# Editing an antibody Fv against a phage head completion protein

Target, a phage head completion protein from Vibrio parahaemolyticus: MRKSALRHQITIKKPLGDAYSSSGEVLEWETVGKPYVDVKILTNKEQTGLDPNPYEVVQFNLPYHPAIENCGHGAVAVFRGRDYEITGIQNLGYLDKELAITARFNLHVQSYY

Starting Fv: VH: EVQLQQSGPELVQPGASVKISCKTSGYSIRRSAMHWVKQSHGKSLEWIGGIYVVRDSRSYKQSFKDKATLTVDKSSSTAYMELNSLTSEDSAVYYCATSNSSYWGQGTLVTVSA VL: DILLTQSPAILSVSPGERVSFSCRASQSVMNELHWFQQRINGSPRLLIEYADDLKSGIPSRFSGSGSGTDFTLTINSVESEDIADYYCQQTFDGVYTFGSGTKLEIK

Folding the sequences together gives this model.
């Protein structure tokens, strides 16, 4: 039995060139990859109290891939129906063996005046 | 719409070099990548390498590391591949393609003959 | 390097028939297997990415399946415009590899 049953698949996408609407919305996306990843929740048990952190922060660990390392500004990771904003991509030990992607999703978006 | 326009055919002598261009429109090379592919007559496609512009990095198939050099001019949104020390085995059609291979150039024929 | 073996080298079928193309990898590429069509004198055209994701604008008669080492491209009902060479490509290890190709002919 392969250990792949313990992994999750995500979609990494980025804005296609400069395809934005006049309101700043991304008009077209380019898929960068659909890797299988290990998922770690970084905003975990501390969120059980009365002072909720508005972000769910996750880390995705995956084998090195240069296209993913180089996906650039504005990239998102789609995981379980949510578009997580990618905030960092680390080449672990600079060994070209493993990437760690840090991404976040705002669970408690509120409109403000 | 995305379009990739390559430079025209090249007829060159053995030992020479050639530089093939791939001009993009509707696709900002500055925020992306470009891949290059070789196809000898009647044969399969062979990946040469890719240039990843965001971090200014390059990845090559091992057999092409000493043959091909990939560069980009961000201001003109044009990718380049230079092939050196040409031999008859380098005679082929060469393609550029976007990072996810959704868009391809029309190909550039390189013929190496004495 | 990861090798991709495509079989058969030539498929000859009648219009309307179902046809399947085989691609086998020398080691697992997980889902990082993509399918291309190349008509005579044309550039390659991406049909399917990540084993089974049909690209926008590609007719629904095309489909892909498989994972790991064994992958299949299927045309449910072949049309004359489908005459082409078909290639698989892996992107798993950052050193991309194409298969040898399968030529589709219409009887």
């Amino acid at each position: 039995m392969r250990k792949s049953a313990l992994r999750h698949q995500i979609t990494i996408k980025k804005p296609l060139g400069d395809a934005y609407s006049s309101s700043g919305e991304v008009l077209e996306w380019e898929t960068v990859g659909k890797p299988y990843v290990d998922v770690k929740i970084l905003t975990n048990k501390e969120q059980t109290g009365l002072d909720p952190n508005p972000y769910e922060v996750v880390q995705f660990n995956l084998p090195y891939h240069p296209a993913i390392e180089n996906c650039g500004h504005g990239a998102v990771a789609v995981f379980r129906g949510r578009d997580y904003e990618i905030t960092g991509i680390q080449n672990l030990g600079y060994l070209d063996k493993e990437l760690a992607i840090t991404a976040r999703f705002n669970l408690h978006v509120q409109s403000y005046y | 719409e995305v379009q990739l326009q390559q430079s025209g055919p090249e007829l060159v002598q053995p030992g020479a070099s050639v530089k093939i261009s791939c001009k993009t429109s509707g696709y900002s090379i500055r925020r992306s990548a470009m891949h290059w592919v070789k196809q000898s007559h009647g044969k399969s496609l062979e990946w040469i390498g890719g240039i990843y512009v965001v971090r200014d990095s390059r990845s090559y198939k091992q057999s092409f590391k000493d043959k091909a050099t990939l560069t980009v001019d961000k201001s003109s949104s044009t990718a380049y591949m230079e092939l050196n020390s040409l031999t008859s085995e380098d005679s082929a059609v060469y393609y550029c393609a976007t990072s996810n291979s959704s868009y391809w150039g029309q190909g550039t024929l390189v013929t190496v003959s004495a | 390097d990861i090798l991709l073996t495509q079989s058969p080298a030539i498929l000859s079928v009648s219009p309307g028939e179902r046809v399947s193309f085989s691609c086998r990898a020398s080691q697992s590429v997980m889902n990082e297997l993509h399918w291309f069509q190349q008509r005579i004198n044309g550039s390659p055209r991406l049909l399917i990415e990540y084993a089974d994701d049909l690209k926008s604008g590609i007719p629904s008669r095309f489909s892909g399946s498989g994972s790991g080492t064994d992958f299949t491209l299927t045309i449910n009902s072949v049309e004359s415009e489908d005459i082409a060479d078909y290639y698989c490509q892996q992107t798993f290890d950052g050193v991309y590899t194409f298969g040898s190709g399968t030529k589709l002919e219409i009887k």

The site spans a loop around Leu16 to Asp18, a stretch from Glu28 to Tyr36, and a partly helical patch from His65 to Gly72. Initially, the heavy chain meets the loop, Glu30 and the helix, while the light chain covers Val32, Gly33, Lys34, Tyr36 and His65.

All structures here are models, and every outcome is a prediction drawn from them rather than a measurement. Each step edits the incumbent, the best design so far, and is compared with it. Binder residues are labelled heavy-chain or light-chain and numbered sequentially along each chain; unlabelled residues are the target's.

## Step 1: Light-chain T91N

Light-chain T91N is level with the incumbent by the score and is not kept. Both residues hydrogen-bond to His65 through their backbone, which probably makes the side-chain swap unimportant. Elsewhere, light-chain Tyr96 loses its packing on His65, while heavy-chain Val2 settles against Leu16.

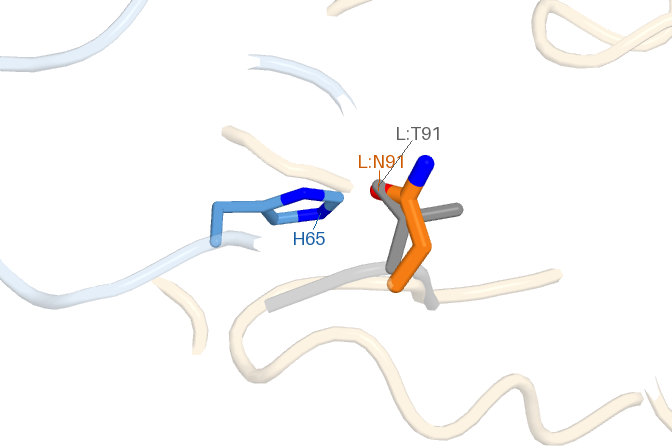
Light-chain T91N beside His65, with the old side chain gray, the new one orange and target residues blue. These views use one predicted model apiece and draw its polar contacts as dashes; the discussion ignores those that don't recur across predictions.

## Step 2: Heavy-chain Y52Q/R55H

The heavy-chain pair Y52Q/R55H is far inferior by the score. In CDR-H2, heavy-chain Tyr52 lies against Pro66, Ala67 and Asn70, and heavy-chain Arg55 forms a salt bridge with Glu69. The edits remove a broad ring and a dependable positive charge together. The variant cannot be placed reliably, and either loss could be responsible.

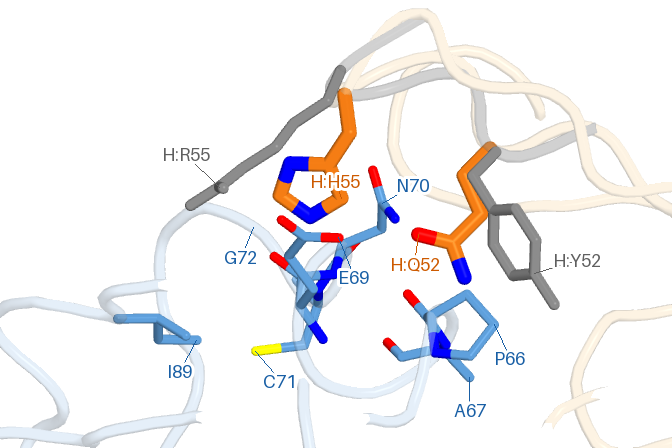
Heavy-chain Y52Q/R55H overlaid on the earlier pose, near Pro66, Ala67, Glu69 and Asn70.

## Step 3: Heavy-chain Y52L

Heavy-chain Y52L alone also proves far inferior. The model again finds no trustworthy arrangement. Leucine is hydrophobic but shorter and branched, so covering Pro66, Ala67 and Asn70 seems to take something more like tyrosine's flat ring.

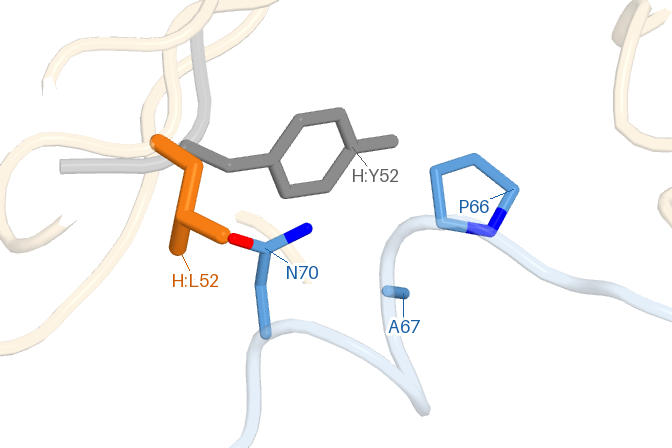
Heavy-chain Y52L superimposed on the earlier pose, with Pro66, Ala67 and Asn70.

## Step 4: Heavy-chain R55W, light-chain Y50Q

Combining heavy-chain R55W with light-chain Y50Q gives a far inferior score. Tryptophan cannot form a salt bridge with Glu69. Glutamine lacks the ring that light-chain Tyr50 rests on Gly33 and Lys34 while hydrogen-bonding to the Val32 backbone. Separate parts of the interface change at once, and the uncertain docking leaves their effects unresolved.

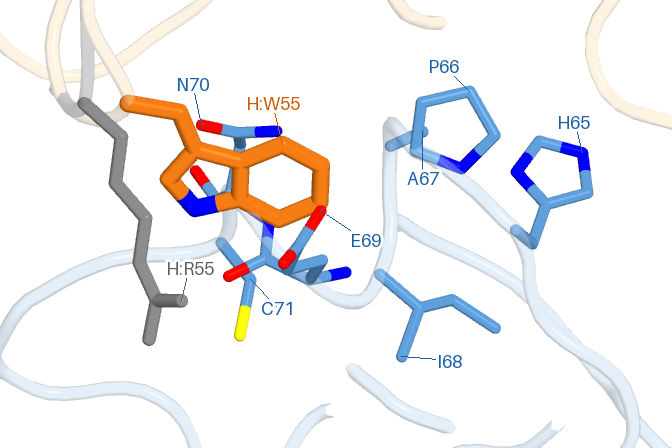
Heavy-chain R55W placed in the earlier pose, beside the segment from His65 to Cys71.

## Step 5: Heavy-chain N100F, light-chain Y96I

With heavy-chain N100F and light-chain Y96I, the design is far inferior. Heavy-chain Asn100 sits against Glu30, where a bulky nonpolar ring may fit poorly, and isoleucine removes the aromatic surface that light-chain Tyr96 offers His65. Without a dependable pose, neither explanation can be singled out.

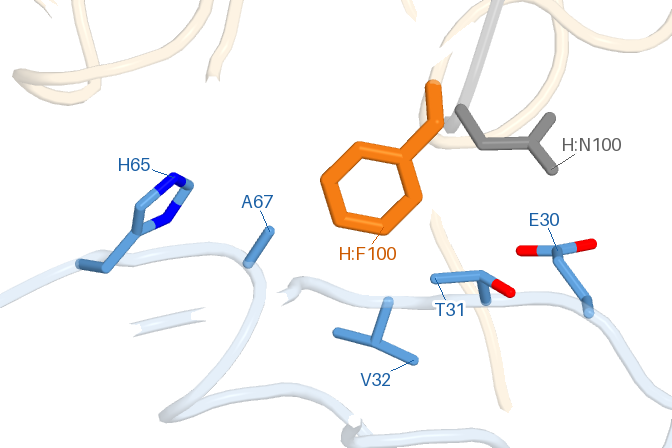
Heavy-chain N100F with Glu30, Thr31, Val32, His65 and Ala67.

## Step 6: Light-chain Y50S

By the score, light-chain Y50S is far inferior to the incumbent. No convincing complex emerges. Serine keeps a hydroxyl but is probably too short to reach the Val32 backbone or cover Gly33 and Lys34. Glycine leaves a strand's backbone exposed, a natural resting place for a ring.

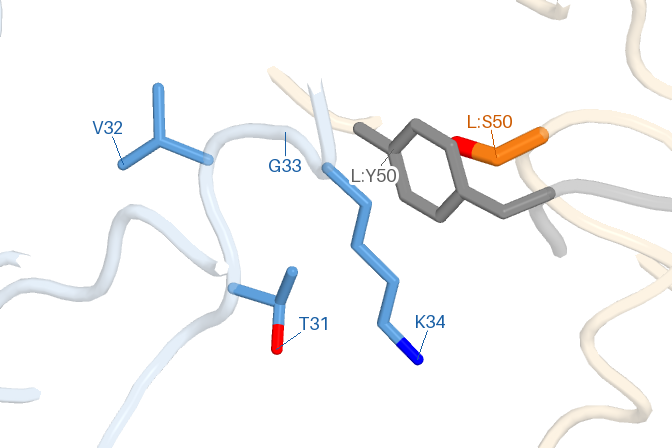
Light-chain Y50S opposite Thr31, Val32, Gly33 and Lys34.

## Step 7: Heavy-chain R31Y/S102R, light-chain E32Q

Heavy-chain R31Y/S102R with light-chain E32Q is superior by the score and becomes the incumbent. Heavy-chain Tyr31 keeps the backbone hydrogen bond to Lys14 but gives up arginine's salt bridge with Asp18. Heavy-chain position 102 has no persistent contact before or after, and light-chain position 32 shifts from grazing His65 to grazing Lys34 and Pro35.

These contacts do not explain the gain. The group does show that a design can advance without the Asp18 salt bridge.

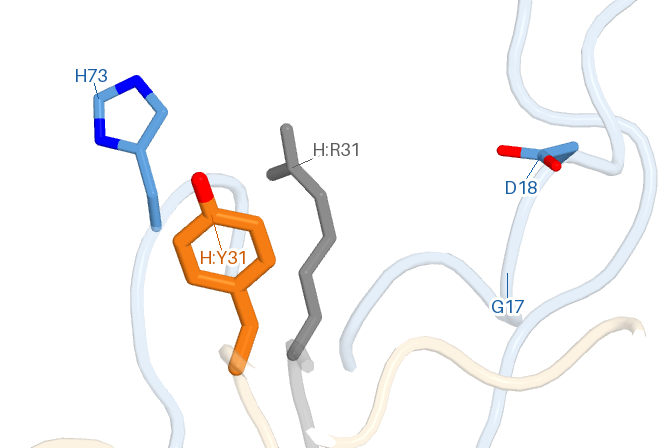
Heavy-chain R31Y near Gly17, Asp18 and His73.

## Step 8: Heavy-chain Y103R, light-chain Y96N

Heavy-chain Y103R plus light-chain Y96N comes out far inferior. Heavy-chain Arg103 forms a salt bridge with Glu28, where tyrosine only brushed Leu16 and Glu28. However, light-chain Asn96 no longer holds His65, and heavy-chain Tyr31 loses its bond to Lys14, despite small additions at Gly17 and Gly33.

Both this step and step 5 remove light-chain Tyr96, which makes that ring a suspect, although it is never replaced alone.

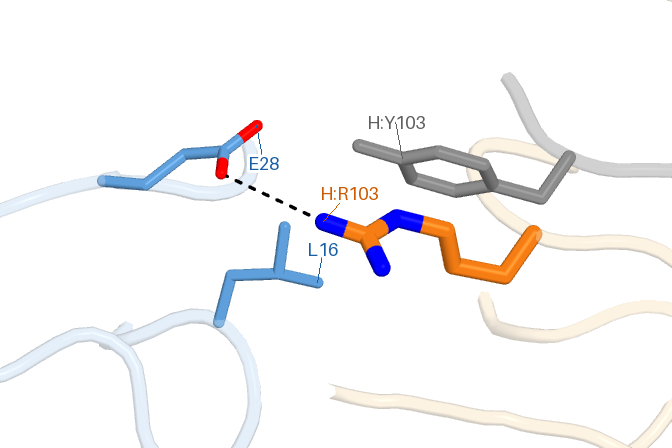
Heavy-chain Y103R beside Leu16 and Glu28.

## Step 9: Heavy-chain V53P

The single edit heavy-chain V53P yields a superior score and is carried forward. Neither residue makes lasting contact with the target. The changes appear in neighbouring CDR-H1: heavy-chain Tyr27 now packs on Gly17, heavy-chain Ser28 makes a backbone-to-backbone hydrogen bond with Gly17, and heavy-chain Tyr31 leans on Asp18. Proline restricts backbone motion, so it may steady CDR-H2 and help seat the adjacent loop.

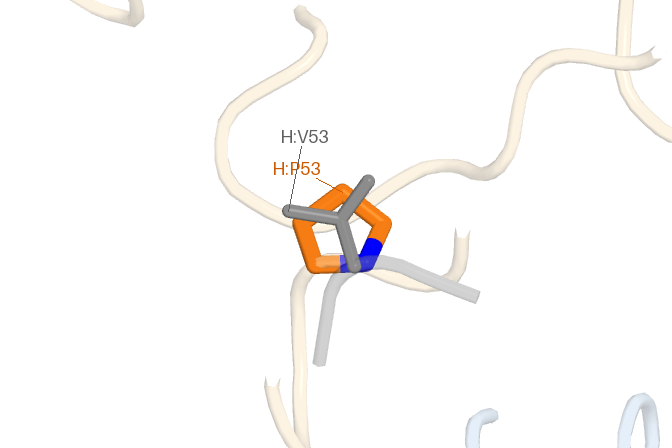
Heavy-chain V53P, with no target residue close enough to draw.

## Step 10: Heavy-chain S28N, light-chain F92Y

Heavy-chain S28N together with light-chain F92Y is superior, and both edits join the incumbent. Heavy-chain Asn28 retains the backbone bond with Gly17, and light-chain Tyr92 only skims His65, as phenylalanine did. These conservative edits leave their contacts unchanged, so the source of the gain is unclear.

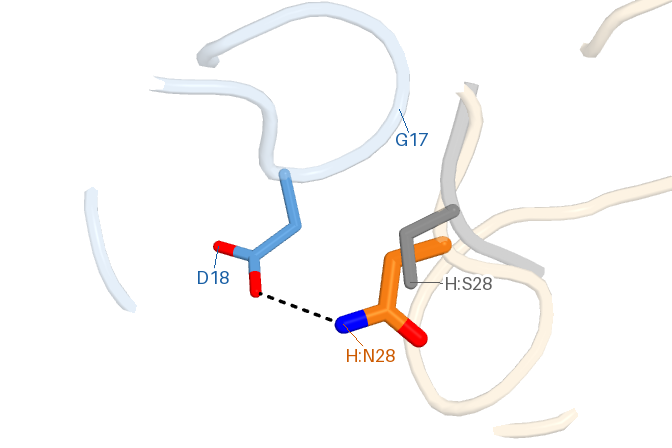
Heavy-chain S28N next to Gly17 and Asp18.

## Step 11: Heavy-chain N28F, light-chain N31M/G94I

The score rates heavy-chain N28F with light-chain N31M/G94I inferior. Heavy-chain Phe28 packs on Gly17 and Asp18 in place of the backbone bond. Light-chain Ile94 adds packing on Tyr64 and Pro66, while light-chain position 31 stays marginal.

Meanwhile, heavy-chain Tyr27, Tyr31 and Tyr103 lose their packing on Gly17, Asp18 and Glu28, respectively. The added bulk may unsettle the existing fit, though no edit is isolated.

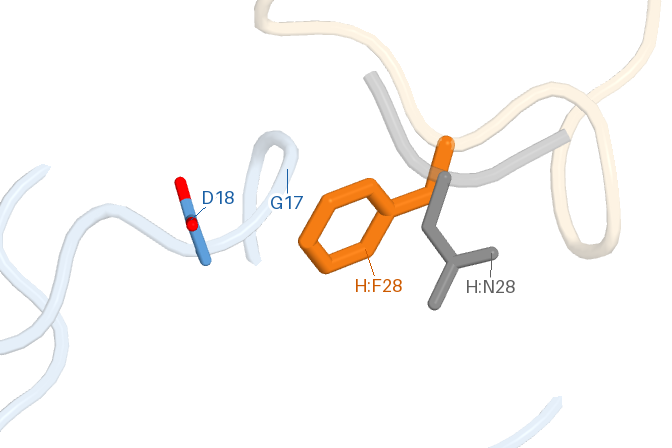
Heavy-chain N28F beside Gly17 and Asp18.

## Step 12: Heavy-chain R55K

Heavy-chain R55K leaves the score essentially unchanged, so arginine stays. Lysine preserves the packing on Glu69 and Asn70 and the backbone hydrogen bond to Asn70. It loses the Glu69 salt bridge and a hydrogen bond to the Ile89 backbone. Those bonds therefore look dispensable, at least with a long, positive side chain in place.

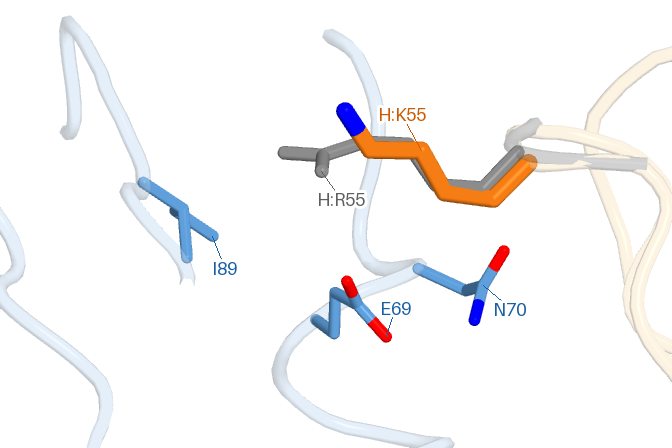
Heavy-chain R55K with Glu69, Asn70 and Ile89.

## Step 13: Heavy-chain S57K

Heavy-chain S57K roughly ties with the incumbent and is not adopted. Where serine hardly reached Asn70, lysine hydrogen-bonds to Tyr64 and forms salt bridges with Glu69 and Asp96. The cost of shedding water and immobilizing a flexible side chain may cancel the benefit.

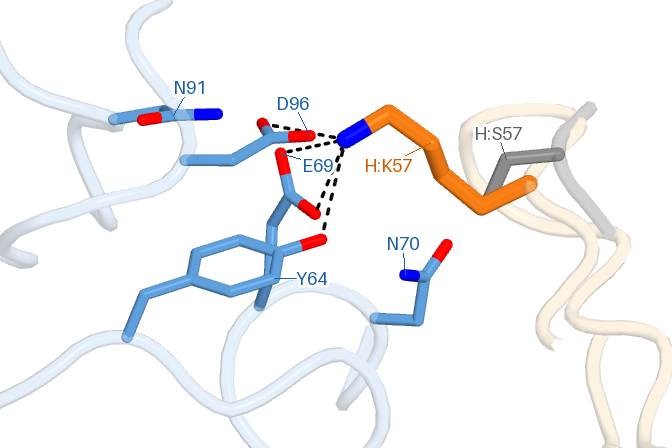
Heavy-chain S57K among Tyr64, Glu69, Asn70, Asn91 and Asp96.

## Step 14: Heavy-chain Y31D, light-chain A51T/D93S

Heavy-chain Y31D with light-chain A51T/D93S is inferior by the score. Heavy-chain Asp31 trades packing on Asp18 for a salt bridge with Lys14 and contacts with Gly72 and His73. Light-chain position 51 remains out of steady contact, and light-chain Ser93 keeps the backbone bond to His65.

However, heavy-chain Tyr27 and Asn28 release Gly17, and heavy-chain Val54 releases Gly72. As in step 11, a looser hold on Gly17 accompanies the decline, without proving the cause.

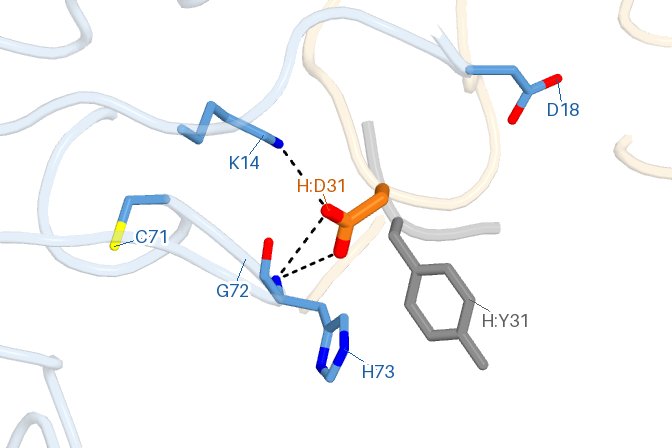
Heavy-chain Y31D near Lys14, Asp18, Gly72 and His73.

## Step 15: Light-chain Y50P/Y92G

Light-chain Y50P/Y92G produces a far inferior design. In the incumbent, light-chain Tyr50 hydrogen-bonds to the backbone of Thr31, Val32 and Gly33 and packs on Thr31, Gly33 and Lys34. Proline offers only a backbone bond to Lys34. Light-chain Gly92 still grazes His65, but neighbouring light-chain Asp93 loses its bond there. Step 6 suggests that losing light-chain Tyr50 matters, and a more flexible CDR-L3 may add to the damage.

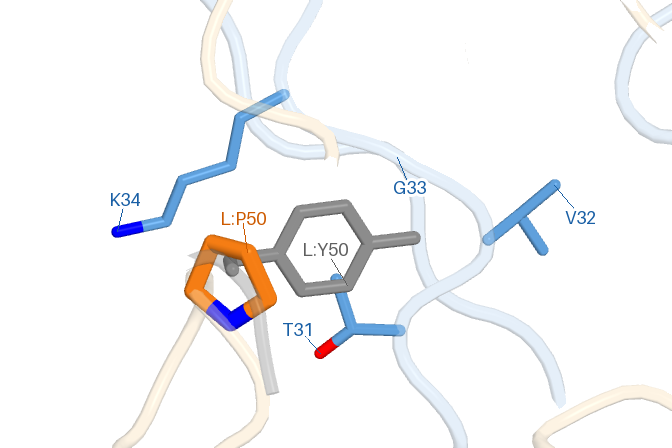
Light-chain Y50P facing Thr31, Val32, Gly33 and Lys34.

## Step 16: Light-chain Y50L

On its own, light-chain Y50L is inferior to the incumbent. Leucine still packs on Thr31 and Lys34, but misses Gly33 and cannot make tyrosine's hydrogen bonds. The drop is milder than with serine, albeit in a different background, suggesting that bulk supplies part of what tyrosine provides.

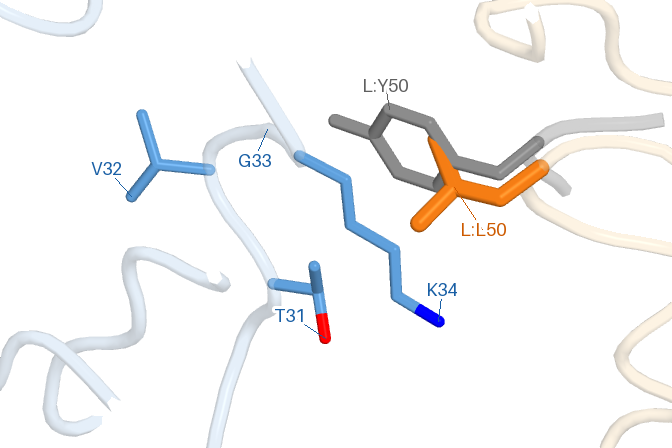
Light-chain Y50L alongside Thr31, Val32, Gly33 and Lys34.

## The best design and what the target favors

The overall best is the design from step 10: VH: EVQLQQSGPELVQPGASVKISCKTSGYNIRYSAMHWVKQSHGKSLEWIGGIYPVRDSRSYKQSFKDKATLTVDKSSSTAYMELNSLTSEDSAVYYCATSNSRYWGQGTLVTVSA VL: DILLTQSPAILSVSPGERVSFSCRASQSVMNQLHWFQQRINGSPRLLIEYADDLKSGIPSRFSGSGSGTDFTLTINSVESEDIADYYCQQTYDGVYTFGSGTKLEIK

It carries heavy-chain S28N/R31Y/V53P/S102R and light-chain E32Q/F92Y, and is far superior to the start by the score. Its confidently modelled interface also has heavy-chain Arg102 forming a salt bridge with Glu28.

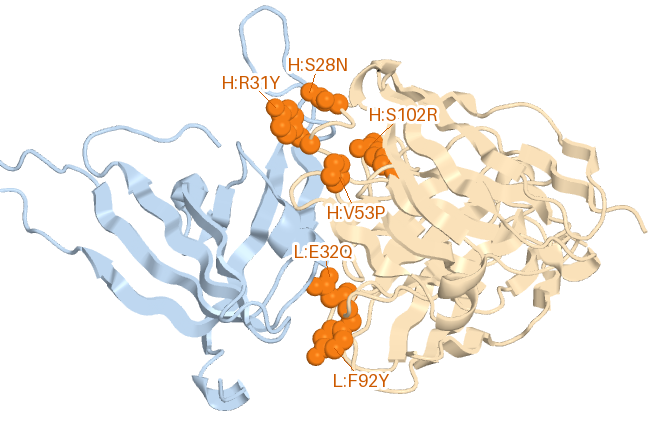
The final complex, with the target pale blue, the binder pale orange and side chains that differ from the start as orange spheres.

The predictions most clearly favor tyrosine at heavy-chain 52, covering Pro66, Ala67 and Asn70, and at light-chain 50, pairing ring packing with hydrogen bonds along Thr31 to Gly33. With less direct evidence, they favor keeping light-chain Tyr96 against His65 and a small polar residue at heavy-chain 100 beside Glu30. Either arginine or lysine suits heavy-chain 55.

They also favor proline at heavy-chain 53 and a CDR-H1 seated on Leu16 to Asp18, with tyrosines at heavy-chain 27 and 31 and a small polar residue at heavy-chain 28. They argue against shrinking the central tyrosines, or adding bulk or salt bridges at the expense of existing contacts.